Biochemist: The target is a nitroreductase family deazaflavin-dependent oxidoreductase from Actinomycetes: MPLPQSAAALPKLLNPVLRPLARYVPPLAVIHHRGRSTGTAYDSPVQAFKTAEGIVVGLAYSNNPNWARNVIAGGGELTRLGKTYTITHPRLRSNEAAELLPAPVALMMRRLGITEFFQCELGTRV

The starting design is an 86-residue minibinder: MLTEKDREAIKKLINAYKNMLAYGEDLSKIQRKIFKEVVKLLEKANRNGYITKEDAKKFKELYELAKKEGIGEVLAQAFKIIKKYA

The predicted pose of the binder on its target:
Amino acid sequence: MPLPQSAAALPKLLNPVLRPLARYVPPLAVIHHRGRSTGTAYDSPVQAFKTAEGIVVGLAYSNNPNWARNVIAGGGELTRLGKTYTITHPRLRSNEAAELLPAPVALMMRRLGITEFFQCELGTRV
Amino acid sequence: MLTEKDREAIKKLINAYKNMLAYGEDLSKIQRKIFKEVVKLLEKANRNGYITKEDAKKFKELYELAKKEGIGEVLAQAFKIIKKYA
């Protein structure tokens, strides 16, 4: 089987060629968040799909990653297409969020066994 | 002539630029054309295992146009690879 296909699930292992592109080339995006205890700022690359009901991110390696917990607890920002926005209404969703994705993407998520999602909306541009 | 590392990087860049065409809202017609032409050149290089001096020159011209059109940073990683073989 091929290696995992989601660069967003491996932020420290994101290919050095693609890492500079995360801010610019969808579905790559960067989530800016702070640790709940330390307040330390982090940037986490993700694959974020814009849908009719906001931004949907598949959770490939953990169904509750630290970046999602940080954003839900304390807010955060998302950068995509070179623009940074505040995150509003951050939440975890189960497999029904896949219905918001384009059919080829939803099929890919199913083939990768991805059944848990993070969803949010984009707020004011920073 | 392309190293295995650079061929693998080019495959990843092709996918990224195709994703820009598929998922990049608000791209201008010129920006879309730049991405289409870049993908075409990268796919040719990857098929052949080398890039010609002529195609490297075409890529540089597309890169300069991309900078003018506000998407130069998106192509910079591809140009970094291509200029090694120019």
């Amino acid at each position: 089987m091929p290696l995992p296909q989601s660069a967003a699930a491996l932020p420290k292992l994101l290919n050095p060629v693609l890492r500079p592109l995360a801010r610019y080339v969808p579905p790559l995006a960067v989530i800016h968040h702070r640790g709940r205890s330390t307040g330390t700022a982090y940037d986490s690359p993700v694959q974020a799909f814009k849908t009719a009901e906001g931004i949907v991110v598949g959770l490939a390696y953990s169904n509750n990653p630290n970046w999602a917990r940080n954003v839900i607890a304390g807010g955060g920002e998302l950068t995509r297409l070179g623009k940074t926005y505040t995150i509003t209404h951050p939440r975890l969703r189960s497999n029904e969020a896949a219905e918001l994705l384009p059919a080829p993407v939803a099929l890919m998520m199913r083939r990768l066994g991805i059944t848990e999602f993070f969803q949010c909306e984009l707020g004011t541009r920073v | 002539m392309l190293t295995e590392k650079d061929r693998e990087a080019i495959k990843k860049l092709i996918n990224a630029y195709k994703n820009m065409l598929a998922y990049g809202e608000d791209l201008s017609k010129i920006q879309r054309k730049i991405f289409k032409e870049v993908v075409k050149l990268l796919e040719k290089a990857n098929r052949n295992g080398y890039i010609t001096k002529e195609d490297a020159k075409k890529f540089k011209e597309l890169y300069e146009l991309a900078k003018k059109e506000g998407i130069g940073e998106v192509l910079a990683q591809a140009f970094k690879i291509i200029k090694k073989y120019a």

Where do they meet?

Structural biologist: On a largely nonpolar, proline-rich patch. Binder helix 1 lies across target Val17, Leu18, Val25, Pro26, Pro27 and Phe49, the following loop reaches target Lys50 and Arg80, and helix 4 meets target Pro20 and Tyr24. All structures and outcomes here are computed, not measured.

Biochemist: Is E25Q with Q77F bad news for binding?

Structural biologist: Yes, predicted binding suffers badly. Binder Glu25 forms salt bridges with target Lys50 and Arg80, while binder Gln77 rests on target Pro20. The variant has no reliable placement. Losing the negative charge may matter, but so may the bulky new ring.

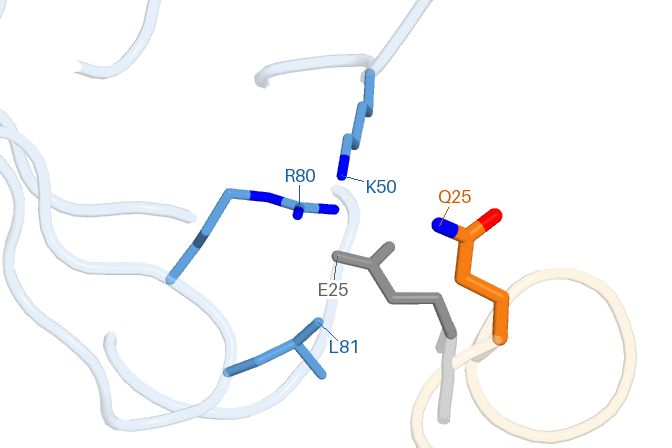
E25Q overlaid on the earlier pose near target Lys50, Arg80 and Leu81, with the old side chain gray, the new orange and target residues blue. Here and below, any dashes link polar atoms that lie close in one sampled model; the text goes by what most predictions agree on, which may be fewer bonds.

Biochemist: Would N15I, Y23F and E25S be a gain or a loss?

Structural biologist: A large predicted loss, with no dependable pose. Binder Asn15 has no steady partner to lose, but Tyr23 lies against target Pro26, Pro27, Phe49 and Val105. Its hydroxyl disappears along with binder Glu25's charge, so either could contribute.

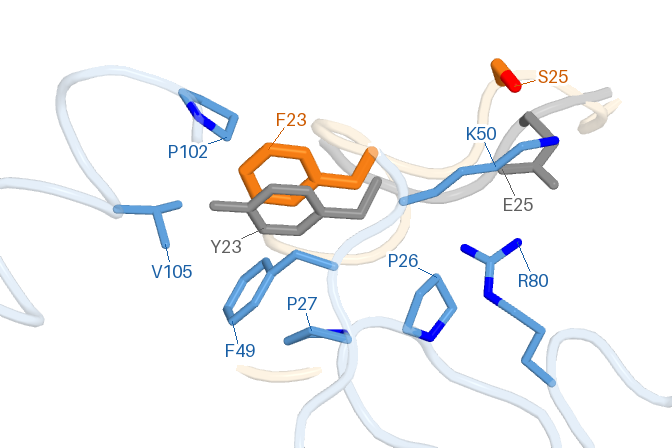
Y23F and E25S overlaid on the earlier pose near target Pro27, Phe49, Lys50 and Arg80.

Biochemist: What does E73K do to affinity?

Structural biologist: Raises it, by prediction, and this becomes the working design. In binder helix 4, Glu73 touches and hydrogen-bonds to target Tyr24; lysine keeps only the packing. That bond appears dispensable, though the contacts don't explain the improvement.

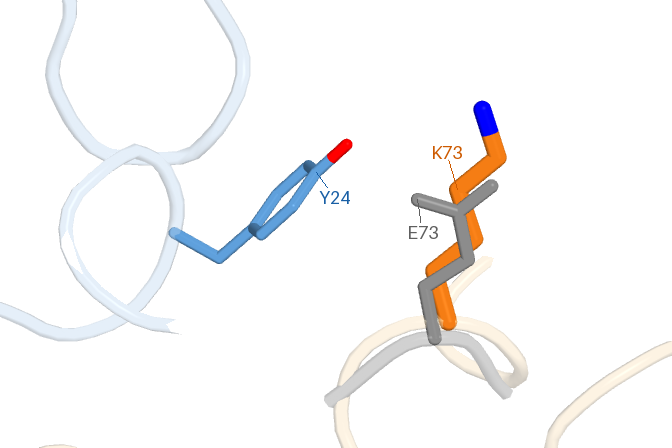
E73K beside target Tyr24.

Biochemist: After K18R and N19Y, does it bind more or less avidly?

Structural biologist: Far less, the prediction says. In helix 1, binder Lys18 grazes target Pro2 and binder Asn19 sits against target Pro27. The variant cannot be placed with confidence, leaving the cause unclear.

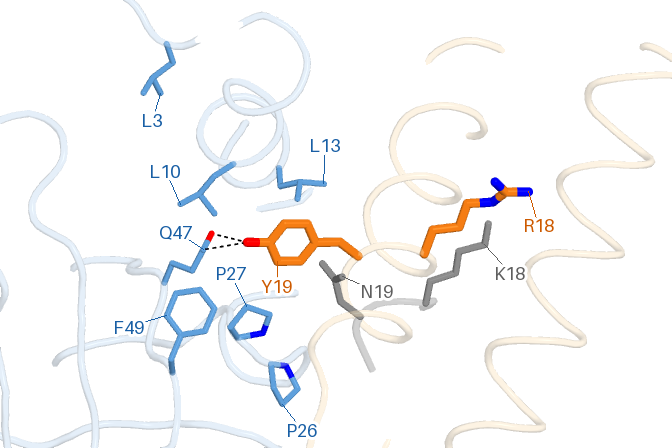
N19Y and K18R with target Leu10, Pro26, Pro27 and Phe49.

Biochemist: Do K12N and D26I hurt binding?

Structural biologist: Yes, modelled binding falls sharply. Binder Lys12 lies along target Asn15 and Leu18, while Asp26 in the binder loop just brushes target Lys83. No convincing pose emerges. A branched, nonpolar isoleucine may suit that loop poorly, but its effect isn't isolated.

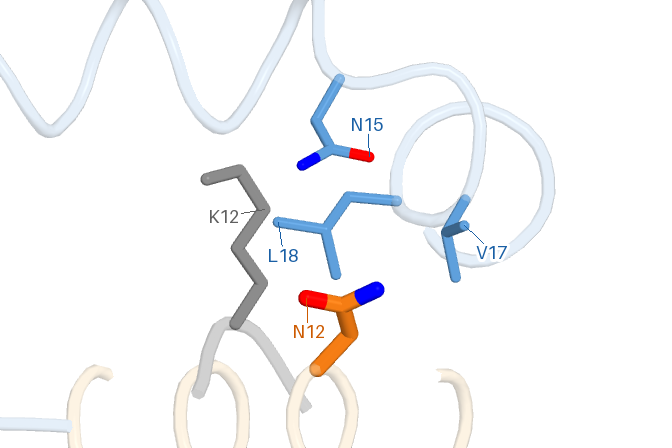
K12N with target Asn15, Val17 and Leu18.

Biochemist: Is G24D with V74A a gain or a loss?

Structural biologist: A large predicted gain, and both join the working design. Binder Gly24 hardly reaches the target, whereas Asp24 rests on target Pro26 and forms a salt bridge with Arg80. Binder Ala74 still meets target Tyr24, as valine does. Helix 1 trades some contacts, gaining one between binder Tyr17 and target Val25. Another acid beside the basic patch plausibly helps, though the smaller alanine may too.

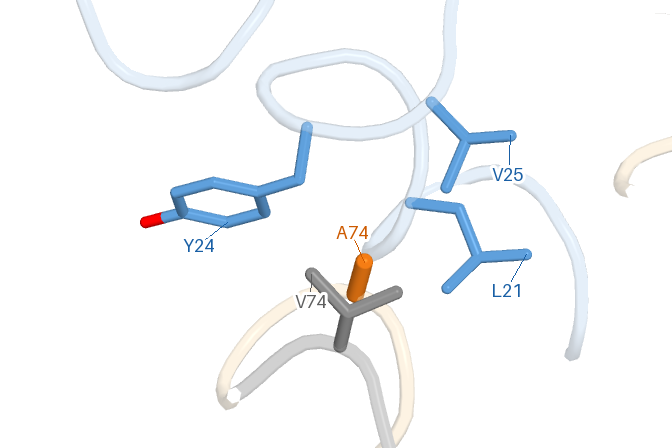
V74A with target Leu21, Tyr24 and Val25.

Biochemist: How do K12R, L13Y and D26N affect affinity?

Structural biologist: They lower predicted affinity greatly. In the working design, binder Lys12 touches target Asn15 and Leu18, binder Leu13 meets target Val17 and Leu21, and binder Asp26 now pairs with target Lys50 and Arg80. The variant's placement is uncertain; lost charge or crowding along helix 1 could be responsible.

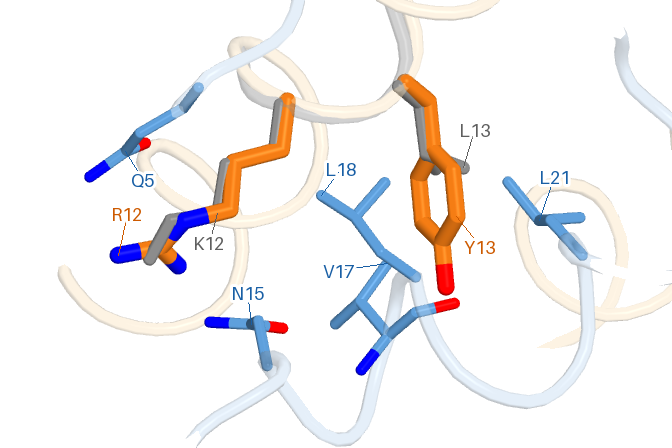
K12R and L13Y overlaid on the earlier pose near target Asn15, Val17, Leu18 and Leu21.

Biochemist: With K12A, A16L and N19F, is binding more or less avid?

Structural biologist: More avid, as modelled, and all three enter the working design. Binder Ala16 only skims the surface, but Leu16 nestles among target Pro11, Leu18, Leu21, Val25 and Leu28. Binder Asn19, by now against target Leu3 and Pro4, becomes a ring touching target Ala8 through Pro11, Pro27, Phe49 and Met108. Binder Ala12 keeps target Leu18 but gives up target Asn15.

The pose shifts, and the binder's own Asn15 hydrogen-bonds to the backbone of target Ala9. Burying more nonpolar surface probably helps, although this step cannot divide the credit.

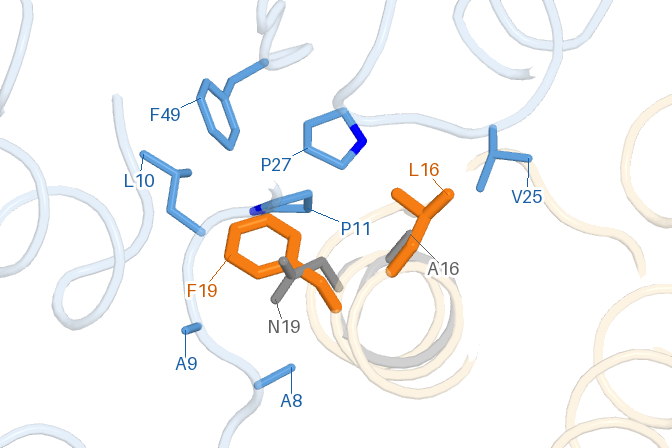
N19F and A16L with target Ala8 through Pro11, Val25, Pro27 and Phe49.

Biochemist: Are N15I and F19M bad news?

Structural biologist: Yes, expected binding suffers. Binder Ile15 loses asparagine's hold on target Ala8 and Ala9, including the hydrogen bond. Binder Met19 retains only target Pro27 and Phe49. Together they seem to release the target's N-terminal loop.

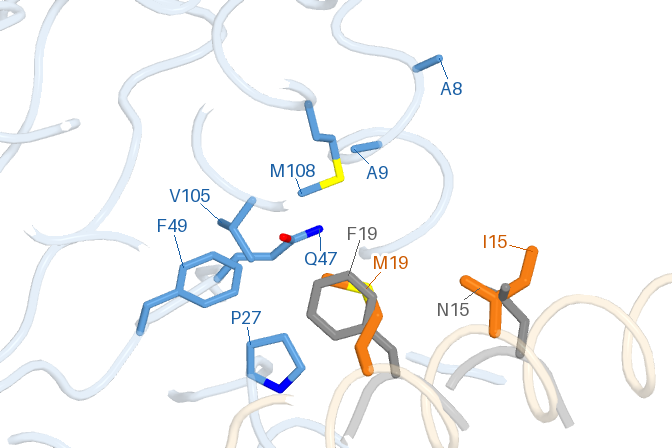
F19M and N15I with target Ala8, Ala9, Pro27 and Phe49.

Biochemist: Would F19M, D26W and K73V bring a gain or a loss?

Structural biologist: A computed loss. In a shifted pose, binder Met19 reaches target Val105 and Met109 but leaves Ala8 through Pro11. Binder Trp26 trades salt bridges for packing against target Pro26 and Leu81, and binder Val73 scarcely reaches target Tyr24. A new hydrogen bond from binder Tyr23 to target Lys50's backbone apparently cannot compensate.

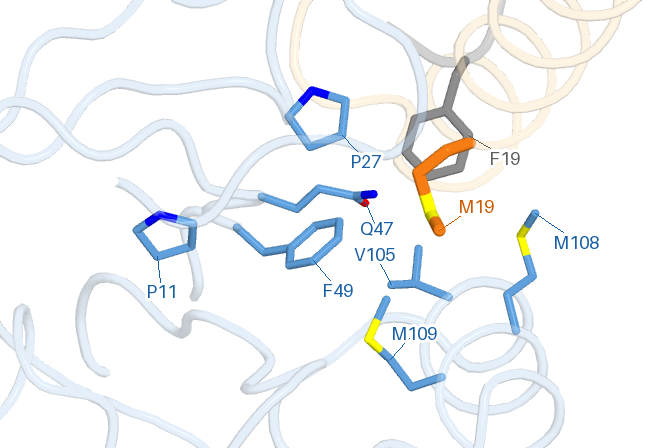
F19M with target Pro27, Phe49, Val105, Met108 and Met109.

Biochemist: What do L16A, F19N and Q77A do to affinity?

Structural biologist: Lower it, in the prediction. The pose moves, binder Ala16 loses leucine's snug fit, and binder Asn19 meets only target Pro4. Binder Gln77, which now hydrogen-bonds to target Val17's backbone and touches Pro20 and Leu21, gives way to simple contact with Val17. The smaller side chains probably leave the patch underfilled.

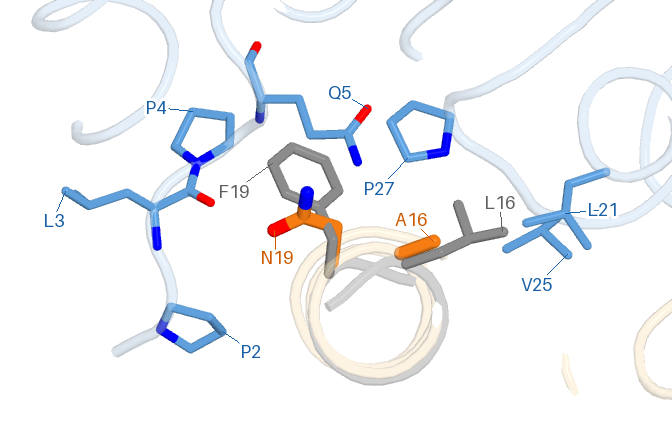
F19N and L16A with target Pro4, Leu21, Val25 and Pro27.

Biochemist: After N15V, L16A and M20A, is the grip tighter or looser?

Structural biologist: Looser, as predicted. Binder Val15 touches target Ala9 and Pro11, but its side chain cannot hydrogen-bond. Binder Ala16 keeps only target Pro11, and binder Ala20 keeps target Pro26 while losing Val25. Retaining binder Phe19 seems insufficient when its neighbours are trimmed.

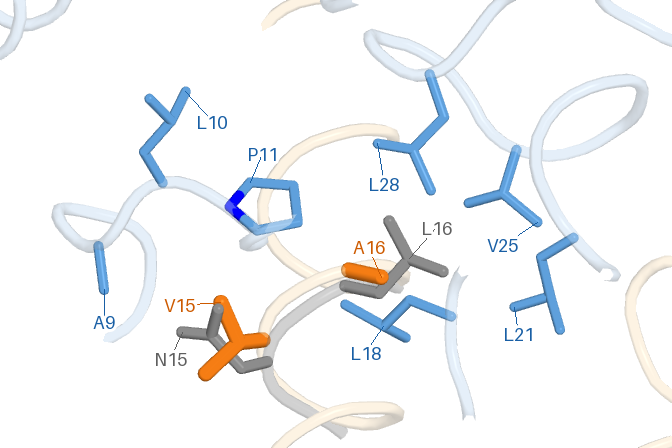
L16A and N15V with target Ala9, Pro11, Leu18 and Val25.

Biochemist: Does A12I with N15Y spell trouble?

Structural biologist: Yes, computed binding weakens. Binder Ile12 meets target Leu18 just as alanine does. Binder Tyr15 touches target Pro4 instead of Ala8 and Ala9, losing the backbone hydrogen bond, and binder Leu16 and Phe19 lose some contact with that loop. This suggests the ring fits poorly, without clearing the isoleucine.

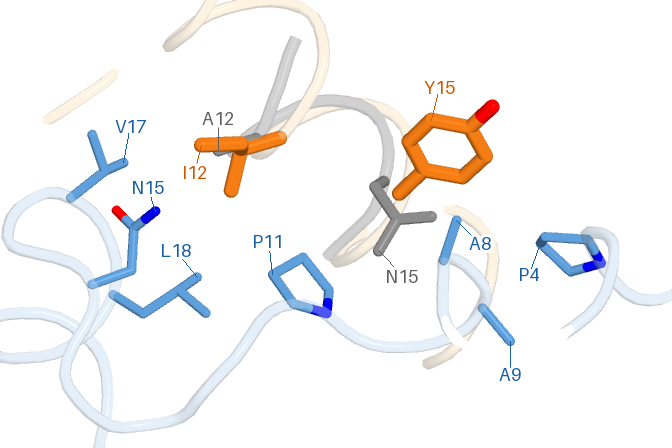
N15Y and A12I with target Pro4, Ala8, Ala9 and Leu18.

Biochemist: L16I, F19W and A74Y: gain or loss?

Structural biologist: A heavy predicted loss, with no trustworthy pose. Binder Leu16 and Phe19 are already well surrounded, while Ala74 lightly touches target Leu21, Tyr24 and Val25. Different branching and larger rings may spoil the fit despite the added nonpolar surface.

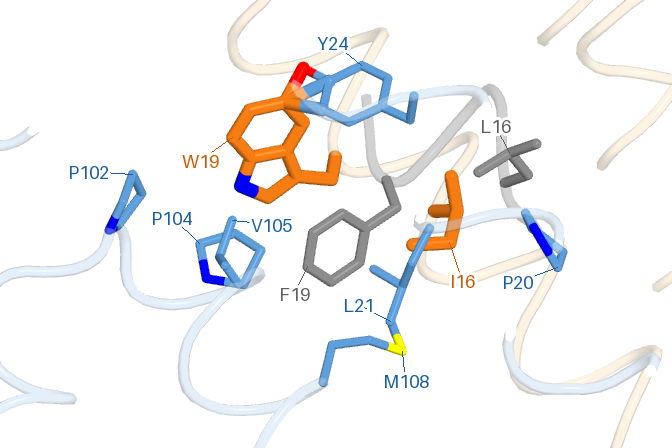
F19W and L16I with target Leu21, Tyr24, Val105 and Met108.

Biochemist: What happens to affinity with M20A and Q77E?

Structural biologist: It is predicted to drop steeply. Binder Ala20 only grazes methionine's partners, target Val25 and Pro26. Binder Glu77 still touches target Val17, Pro20 and Leu21 but loses the backbone hydrogen bond, plausibly because a carboxylate cannot donate one. Binder Asn15 also lets go of target Ala8 and Ala9.

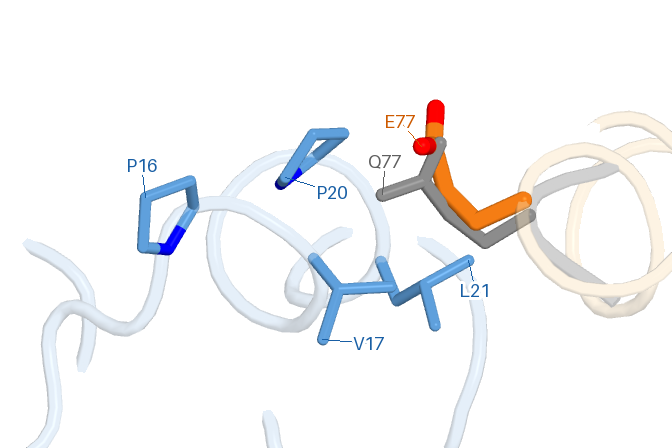
Q77E with target Pro16, Val17, Pro20 and Leu21.

Biochemist: After M20I and Q77K, does it bind more or less avidly?

Structural biologist: Much less, by prediction. Isoleucine may fit target Val25 and Pro26 worse than flexible methionine, and lysine may not reproduce glutamine's bond to target Val17. Without a credible pose, both remain guesses.

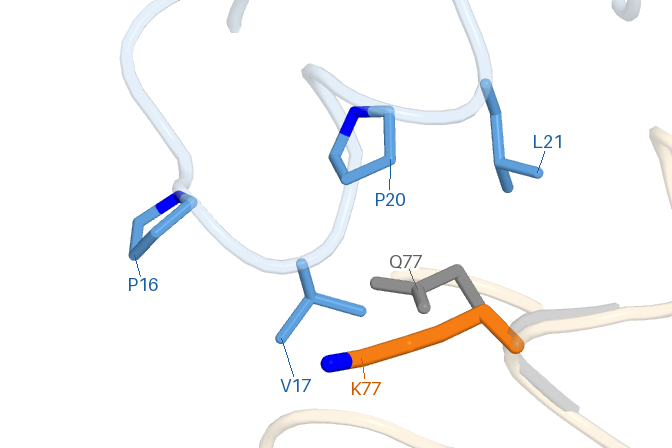
Q77K overlaid on the earlier pose near target Val17, Pro20 and Leu21.

Biochemist: Which design comes out best?

Structural biologist: The one carrying K12A, A16L, N19F, G24D, E73K and V74A. It has a confidently modelled interface and far better predicted binding than the start.

Its sequence is: MLTEKDREAIKALINLYKFMLAYDEDLSKIQRKIFKEVVKLLEKANRNGYITKEDAKKFKELYELAKKEGIGKALAQAFKIIKKYA

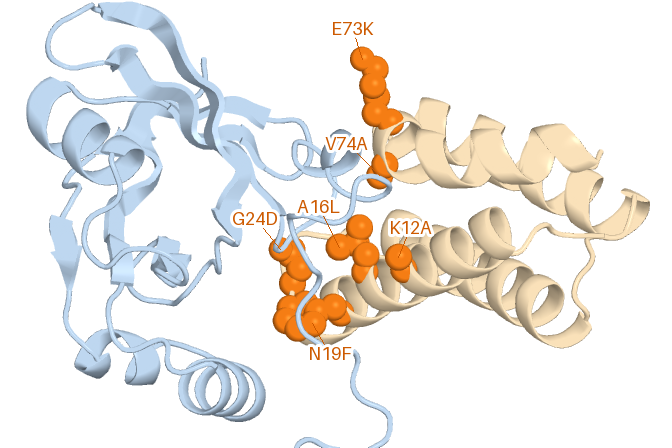
The final complex, with the target pale blue, the binder pale orange and side chains that differ from the start as orange spheres.

Biochemist: So what does this target want from a binder?

Structural biologist: The predictions favor a closely fitted nonpolar face on binder helix 1: Leu16 among the target's leucines, Phe19 between the target's N-terminal loop and Phe49, Met20 on target Val25 and Pro26, and Tyr23 against target Pro102, Pro104 and Val105.

Around that core, they favor amides at binder positions 15 and 77 for hydrogen bonds to the target backbone, and an acidic binder loop, with Asp24 facing target Arg80 and Asp26 facing both target Lys50 and Arg80. Lysine is preferred over glutamate at binder position 73, and alanine suffices at 12 and 74.

They disfavor neutralizing the loop, replacing those amides, and shrinking, enlarging or rebranching the core side chains. Only E73K appears as a lone change, so the other preferences are inferred from combinations.